Designing a nanobody against an antibiotic biosynthesis monooxygenase

The target, an antibiotic biosynthesis monooxygenase from Flavobacteriia: MTTKVITRLVHLQITIDRCADFEAFVGPRMGRIAAQPGCLGVRLLHGQPGHYFTVSEWVEEKDLEAYRDSSLFAEIWPTVKPWFAAKAEAWTTTQIPF

The starting nanobody, numbered sequentially along its chain: EVQLVESGGGLVQPGGSLRLSCAASGFILEFHRMSWVRQAPGKGLEWVSYIDDFDDDTNYADSVKGRFTISRDNSKNTLYLQMNSLRAEDTASYYCARESSLSGDPYVWGQGTLVTVSS

Structure prediction before any mutation:
Amino acid sequence: MTTKVITRLVHLQITIDRCADFEAFVGPRMGRIAAQPGCLGVRLLHGQPGHYFTVSEWVEEKDLEAYRDSSLFAEIWPTVKPWFAAKAEAWTTTQIPF
Amino acid sequence: EVQLVESGGGLVQPGGSLRLSCAASGFILEFHRMSWVRQAPGKGLEWVSYIDDFDDDTNYADSVKGRFTISRDNSKNTLYLQMNSLRAEDTASYYCARESSLSGDPYVWGQGTLVTVSS
């Protein structure tokens, strides 16, 4: 039996002088995201200076939406949002089978 | 328990104004893209406006641009639609909706509030 996996991609640009704060705040919380019901995994990635990505996978869309309604999300988002250097970007996708 | 309840509809003359409200419960409205959609009697659904889930960027259908303003008050978990310079063709049931991040289509709907613009 195959299940539909939802992949959520988020790109954040963080002001250079707040990148250390961002990593120190978000890094320890990644395990709590990974522990959310229906989460199949999450990665926090760093690209060019100030550019961060999260890639998370979920059993289905309702699990992602429950995370986005969670107290954990409400803890993280308002804390990091003031540190944004540009508009956050996010995409919710499904895998194309082949 | 996720719920959206629209209010503020009624009868108004052409050129008049109304403010619609949409009270959200069971979720934090600020964290979701929210939209207004309307359905004129006997017609299909027409998207009206949205407000973005990451910032308060807004977008409007051409038919309402310059006359309608979408906004939200995060402390009250409430979405608004200010409608000015109303016209007969604005007569419709107005629904607020939480959009699916996967498809972009409405995911959660309110029950609607009727706006009638008639002289």
């Amino acid at each position: 039996m195959t299940t539909k996996v939802i992949t959520r991609l988020v790109h954040l640009q963080i002001t250079i002088d707040r990148c250390a704060d961002f990593e120190a705040f978000v890094g320890p919380r990644m395990g709590r995201i990974a522990a959310q019901p229906g989460c199949l995994g999450v990665r926090l990635l760093h690209g060019q200076p100030g550019h961060y990505f999260t890639v998370s996978e979920w059993v289905e869309e309702k699990d992602l939406e429950a995370y986005r309604d969670s107290s954990l999300f409400a803890e993280i988002w308002p804390t990091v949002k003031p540190w944004f250097a540009a508009k956050a970007e996010a995409w919710t996708t499904t895998q194309i089978p082949f | 328990e996720v719920q959206l309840v629209e209010s503020g509809g009624g009868l108004v003359q052409p050129g008049g104004s109304l403010r619609l409200s949409c009270a959200a419960s069971g979720f934090i409205l600020e964290f979701h893209r929210m939209s207004w959609v309307r359905q004129a009697p006997g017609k299909g659904l027409e998207w009206v406006s949205y407000i973005d889930d990451f910032d308060d960027d807004t977008n409007y259908a051409d038919s309402v641009k310059g006359r309608f303003t979408i906004s939200r008050d995060n402390s009250k978990n409430t979405l608004y639609l200010q409608m000015n310079s109303l016209r007969a063709e604005d007569t419709a049931s107005y629904y607020c909706a939480r959009e699916s991040s996967l498809s972009g289509d409405p995911y959660v709907w309110g029950q609607g509030t009727l706006v009638t613009v008639s002289s």

Every structure and every effect on binding described here was a computer prediction, not a measurement.

The first trial combined E30S, D53F, F54Y and S101L, and was expected to help. In the binder's CDR3, Ser101 had hydrogen-bonded to the target's Glu65 and Thr92. Leu101 kept those partners through backbone hydrogen bonds and added packing against Leu64, Glu65 and Arg68. In CDR2, Phe53 traded a salt bridge with the target's Arg68 for packing against Arg68 and Trp77, while Tyr54 hydrogen-bonded to Arg8. Ser30 made no lasting contact. Burying more nonpolar surface may have helped, though no single replacement could be credited. This became the working design.

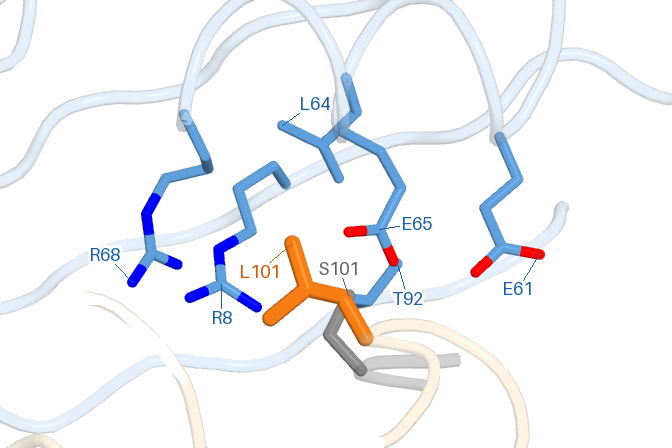
S101L near the target's Leu64, Glu65, Arg68 and Thr92, with the old side chain gray, the new one orange and target residues blue. Here and below, any dashes link polar atoms that lie close in one sampled model; the text follows the consensus of the predictions, so the two can differ.

The second trial, D55Y, S100P and L101K, scored far below the working design, and the binder could not be placed reliably. The replacements removed Asp55's salt bridge to the target's Lys87 and the Ser100 hydroxyl that had bonded to Glu61. Lys101 may also have brought unwelcome positive charge near the target's Arg68.

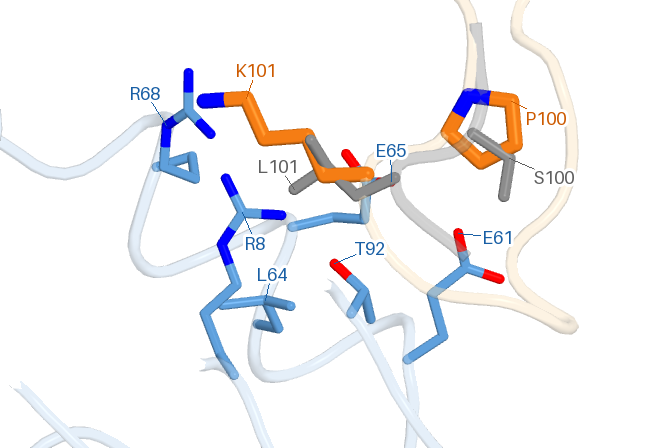
L101K and S100P, overlaid on the earlier pose, near the target's Glu61, Glu65 and Arg68.

Next came F31A, F53P, Y54F and E99D, which were expected to hurt badly. No dependable complex emerged. In CDR1, Phe31 had rested against the target's Phe73, Ala74, Trp77 and Pro78, a nonpolar patch that alanine could hardly cover. Removing that ring together with Phe53's plausibly cost much of the packing around Trp77.

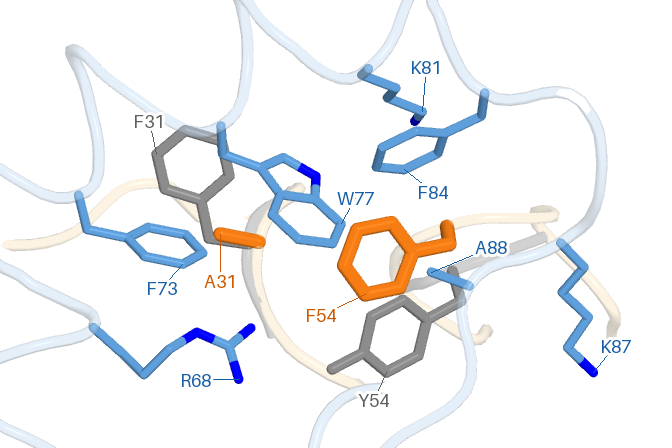
Y54F and F31A, overlaid on the earlier pose, near the target's Phe73, Trp77 and Lys87.

With Y54G, S100D, L101I and L102D, the fourth trial greatly underperformed in silico, and its position on the target was uncertain. Leu102 had packed against the target's Ile6, Glu61 and Thr92. Aspartates at binder positions 100 and 102 would probably repel that glutamate, and Gly54 had no side chain to lay against Trp77.

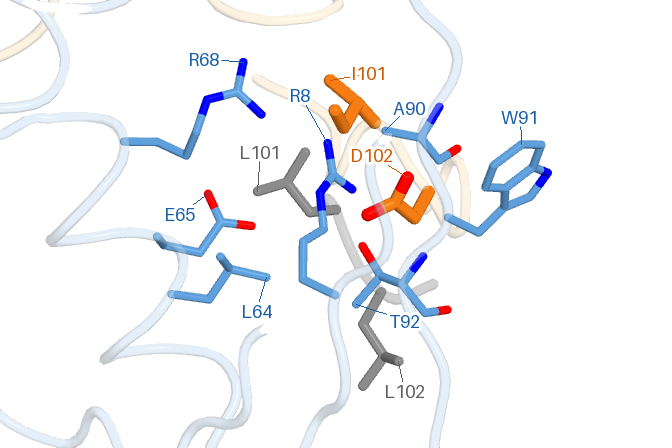
L102D and L101I, overlaid on the earlier pose, near the target's Leu64, Glu65 and Thr92.

The fifth trial, F53L, Y54T and D55Y, was expected to give a much weaker binder. CDR2 swapped roles: Tyr55 took over Tyr54's contacts with the target's Arg8, Trp77, Ala88 and Ala90, Thr54 hydrogen-bonded to Arg68, and the binder's Asp56 paired with Lys81. However, Phe31 lost the target's Trp77 and Tyr107 lost Glu61. The new contacts apparently did not make up for disturbing the other loops.

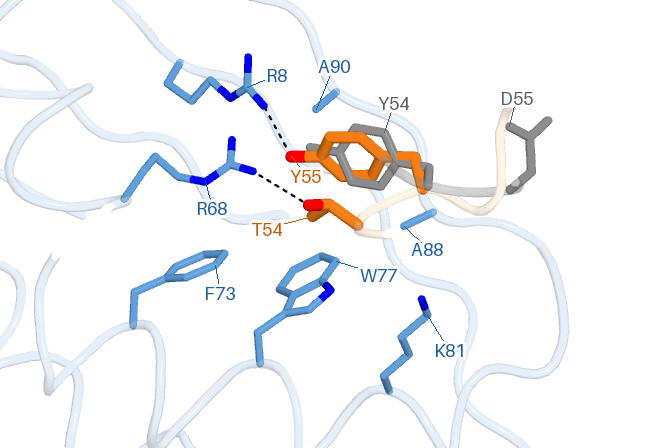
Y54T and D55Y near the target's Arg8, Arg68, Trp77 and Ala88.

The combination of F27L, S100L and L102Y scored far below the working design and yielded no trustworthy binding geometry. The binder's Phe27 had only grazed the target's Asp69, so CDR3 was the likelier cause. Leu100 could not donate serine's hydrogen bond to the target's Glu61, and Tyr102 may have been too bulky beside Ile6.

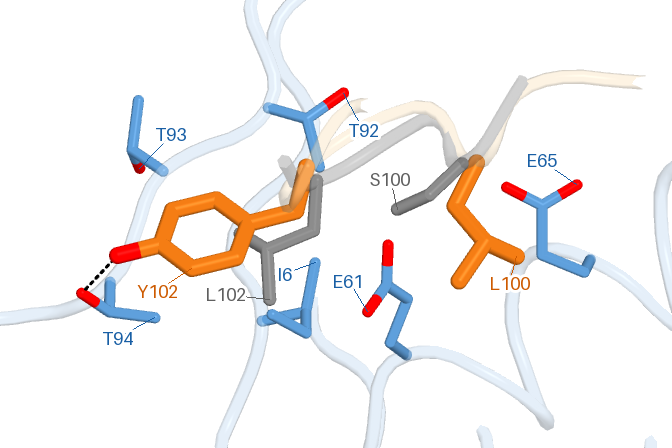
L102Y and S100L near the target's Ile6, Glu61 and Thr92.

In the seventh trial, F53N, D56G and P106F were expected to hurt considerably. Phe53 had packed against the target's Arg68 and Trp77, whereas polar Asn53 only brushed Arg68. Binder positions 56 and 106 had no stable contact before or after. Tyr54 picked up the target's Lys81, but Phe31 again left Trp77 and Tyr107 left Glu61, suggesting a poorer overall fit.

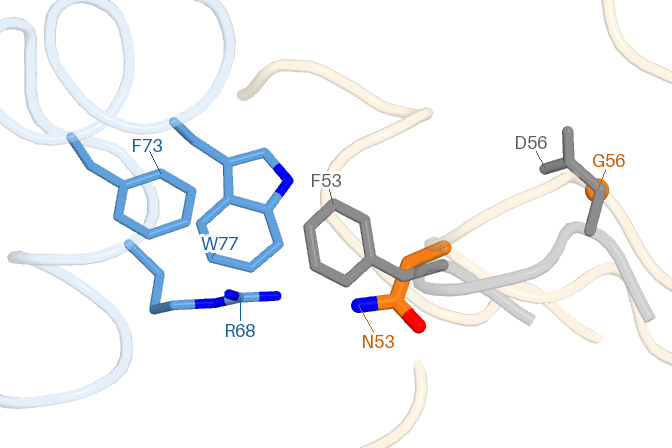
F53N and D56G, with the target's Arg68, Phe73 and Trp77.

The eighth trial, F53I, E99N and D105G, outperformed the working design in silico. Ile53 gave up packing on the target's Arg68 but kept Trp77. Asn99, like the glutamate before it, barely reached the target's Glu65, and position 105 remained out of contact. Elsewhere, Asp56 gained a salt bridge to the target's Lys87, and Tyr54 exchanged packing on Ala88 for Lys81. Removing acidic groups from CDR3 may have suited the target's nearby Glu61 and Glu65. All three replacements were carried forward.

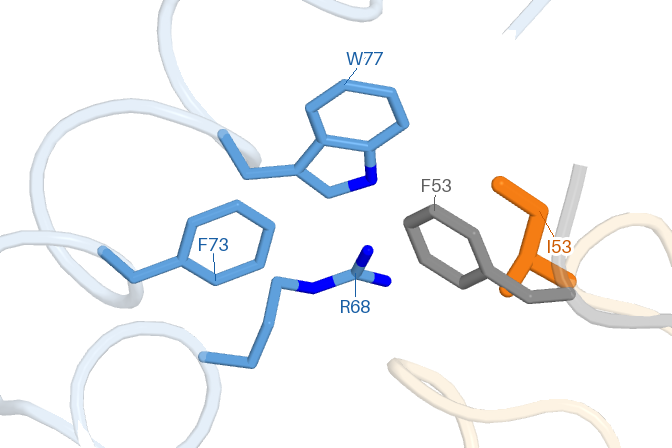
F53I near the target's Arg68, Phe73 and Trp77.

The ninth trial made one replacement, F27M, and was expected to give a stronger binder. Both side chains only skimmed the target's Asp69, so direct contact did not explain the gain. The binder's His32 now packed against the target's Arg68, and Arg98 hydrogen-bonded to the backbone of Glu65. Flexible methionine perhaps let these neighbors settle. Met27 joined the working design.

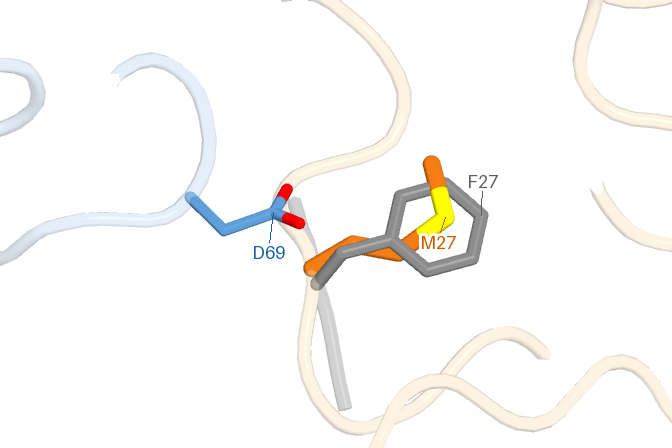
F27M beside the target's Asp69.

Then M27N, Y54W, S100R and L101N together underperformed by a wide margin in silico, leaving no credible placement. In the working design, Tyr54 now lay against the target's Lys81 and Lys87 and hydrogen-bonded to the Ala88 backbone, a fit the larger tryptophan might not reproduce. Arg100 was far longer than serine, and Asn101 was probably a poor partner for the target's Leu64.

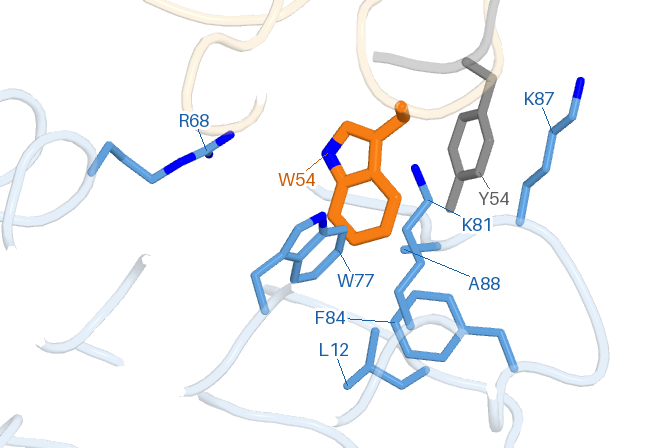
Y54W, overlaid on the earlier pose, near the target's Trp77, Lys81, Lys87 and Ala88.

The eleventh trial, S30G, Y54F and D57E, scored well below the working design. Without a hydroxyl, Phe54 lacked tyrosine's bond to the target's Ala88 backbone and packed against Trp77, Ala88 and Ala90. Gly30 stayed out of contact. Glu57 formed a salt bridge with the target's Lys87, but Asp56 lost its own, and the recent His32 and Arg98 gains vanished. New contacts from the binder's Ile28 and Asp55 evidently did not compensate.

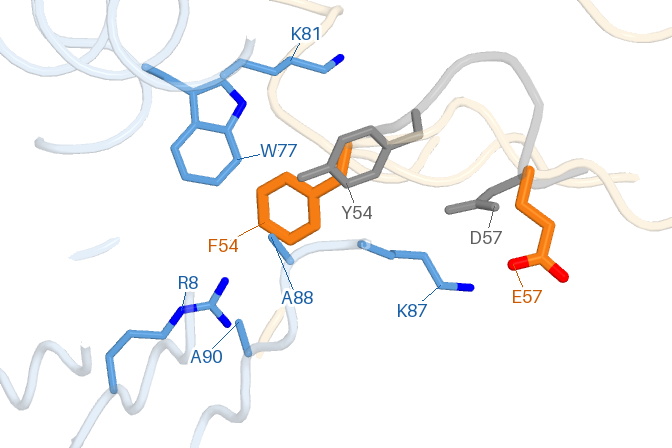
Y54F and D57E, with the old binder overlaid on the new pose, near the target's Trp77, Lys87 and Ala88.

The twelfth trial brought G26I, I28V, N99V and L102I, and was expected to hurt. The first three replacements gave up only marginal contacts, and Ile102 kept leucine's packing against the target's Ile6, Glu61 and Thr92. However, Leu101 lost its backbone hydrogen bonds to the target's Glu65 and Thr92 while gaining one to Glu61, and the binder's Arg98 approached the like-charged Arg68. A small shift of CDR3 may have been responsible.

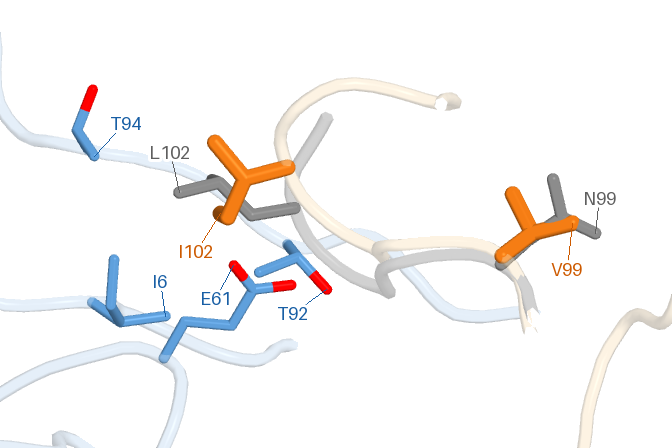
L102I and N99V near the target's Ile6, Glu61 and Thr92.

A variant carrying M27F, I53S, L102Y and P106F was expected to bind much more weakly, and had no well-defined pose. It undid the favorable methionine and put a polar residue at position 53, where isoleucine by now only lightly touched the target's Arg68, Trp77 and Lys81. Tyr102 again may have crowded the target's Ile6 and Thr92.

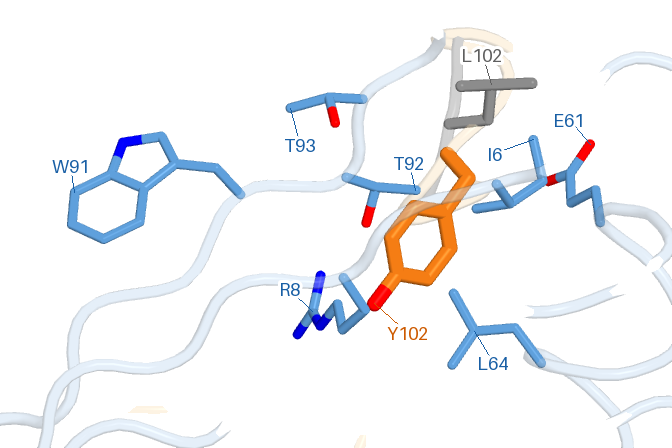
L102Y, overlaid on the earlier pose, near the target's Ile6, Glu61 and Thr92.

The fourteenth trial, S30F, I53D, Y54F and L101S, fell far below the working design in predicted score. Three of these restored starting residues, and Phe30 merely grazed the target's Lys81. Asp53 regained its salt bridge to the target's Arg68, and Ser101 its hydrogen bonds to Glu65 and Thr92. But leucine's packing against the target's Leu64, Glu65 and Arg68 disappeared, as did Asp56's bridge to Lys87. The recovered polar contacts seemed to be worth less than those lost.

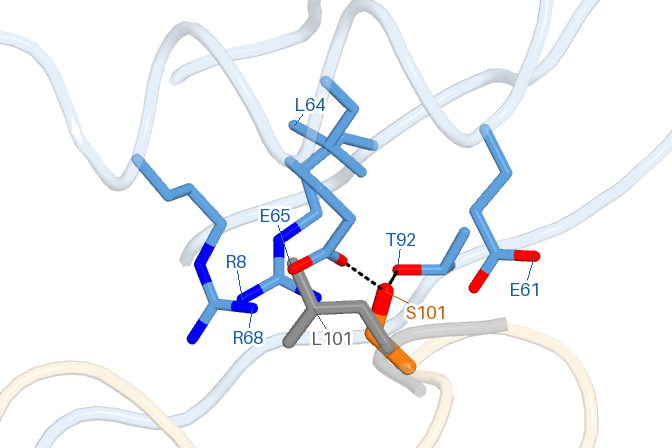
L101S near the target's Leu64, Glu65, Arg68 and Thr92.

The fifteenth trial, M27L, S100M and L102Y, heavily underperformed in silico, with no reliable complex. As in the sixth, a nonpolar side chain replaced Ser100's hydroxyl beside the target's Glu61 while tyrosine replaced Leu102. Either could have disrupted CDR3, and their effects could not be separated.

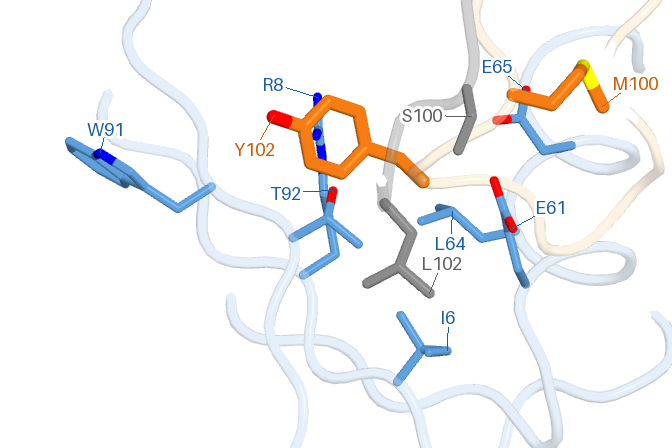
L102Y and S100M, overlaid on the earlier pose, near the target's Ile6, Glu61 and Thr92.

In the sixteenth trial, F31V, I53T and D57Y were expected to hurt severely, and the binder's placement was again uncertain. Ile53 and Asp57 had made only light contacts, so suspicion fell on Val31, which was probably too small to span the target's Phe73, Ala74, Trp77 and Pro78.

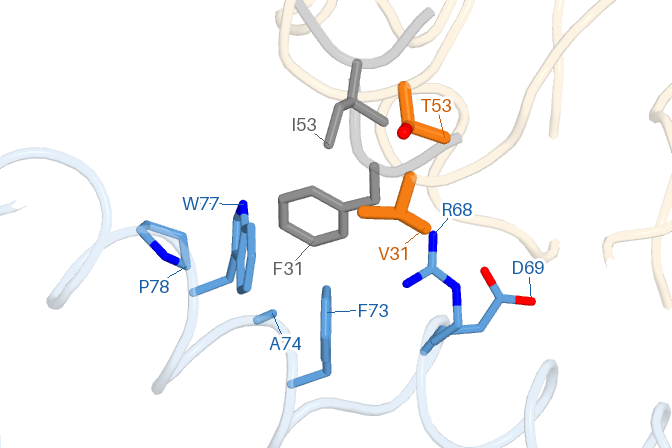
F31V and I53T near the target's Phe73, Ala74, Trp77 and Pro78.

The best design overall was the one from the ninth trial. It carried F27M, E30S, D53I, F54Y, E99N, S101L and D105G, and scored far above the start, with a confidently predicted interface.

Its sequence: EVQLVESGGGLVQPGGSLRLSCAASGMILSFHRMSWVRQAPGKGLEWVSYIDIYDDDTNYADSVKGRFTISRDNSKNTLYLQMNSLRAEDTASYYCARNSLLSGGPYVWGQGTLVTVSS

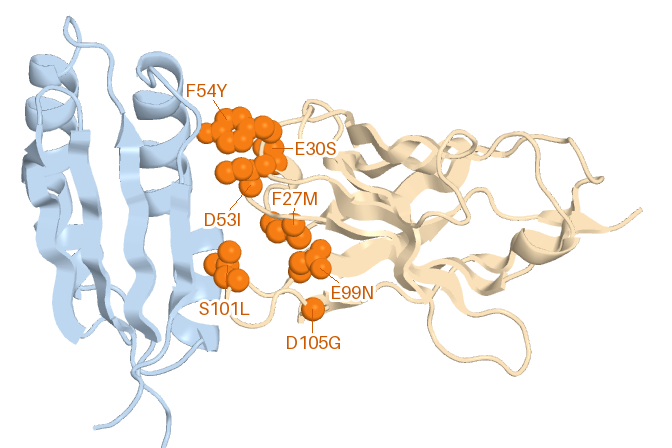
The final complex, with the target pale blue, the binder pale orange and side chains that differ from the start as orange spheres.

For this target, the predictions favored nonpolar anchors ringed by polar contacts. In CDR1, they favored aromatic Phe31 on the target's Phe73, Ala74, Trp77 and Pro78, with His32 against Arg68 and Asp69. In CDR2, they favored a nonpolar residue at 53, Tyr54 reaching the target's Lys81, Lys87 and Ala88, and acidic Asp56 paired with Lys87. In CDR3, they favored basic Arg98 against the target's Glu65 and Asp69, small polar Ser100 at Glu61, Leu101 against Leu64 and Arg68, Leu102 against Ile6 and Thr92, and Tyr107 against Glu61 and Glu65.

They argued against shrinking Phe31, replacing Tyr54, Ser100 or Leu101, or putting an aromatic or acidic side chain at binder position 102. Those warnings were inferred from combined replacements. Only the preference for methionine over phenylalanine at binder position 27 was tested alone.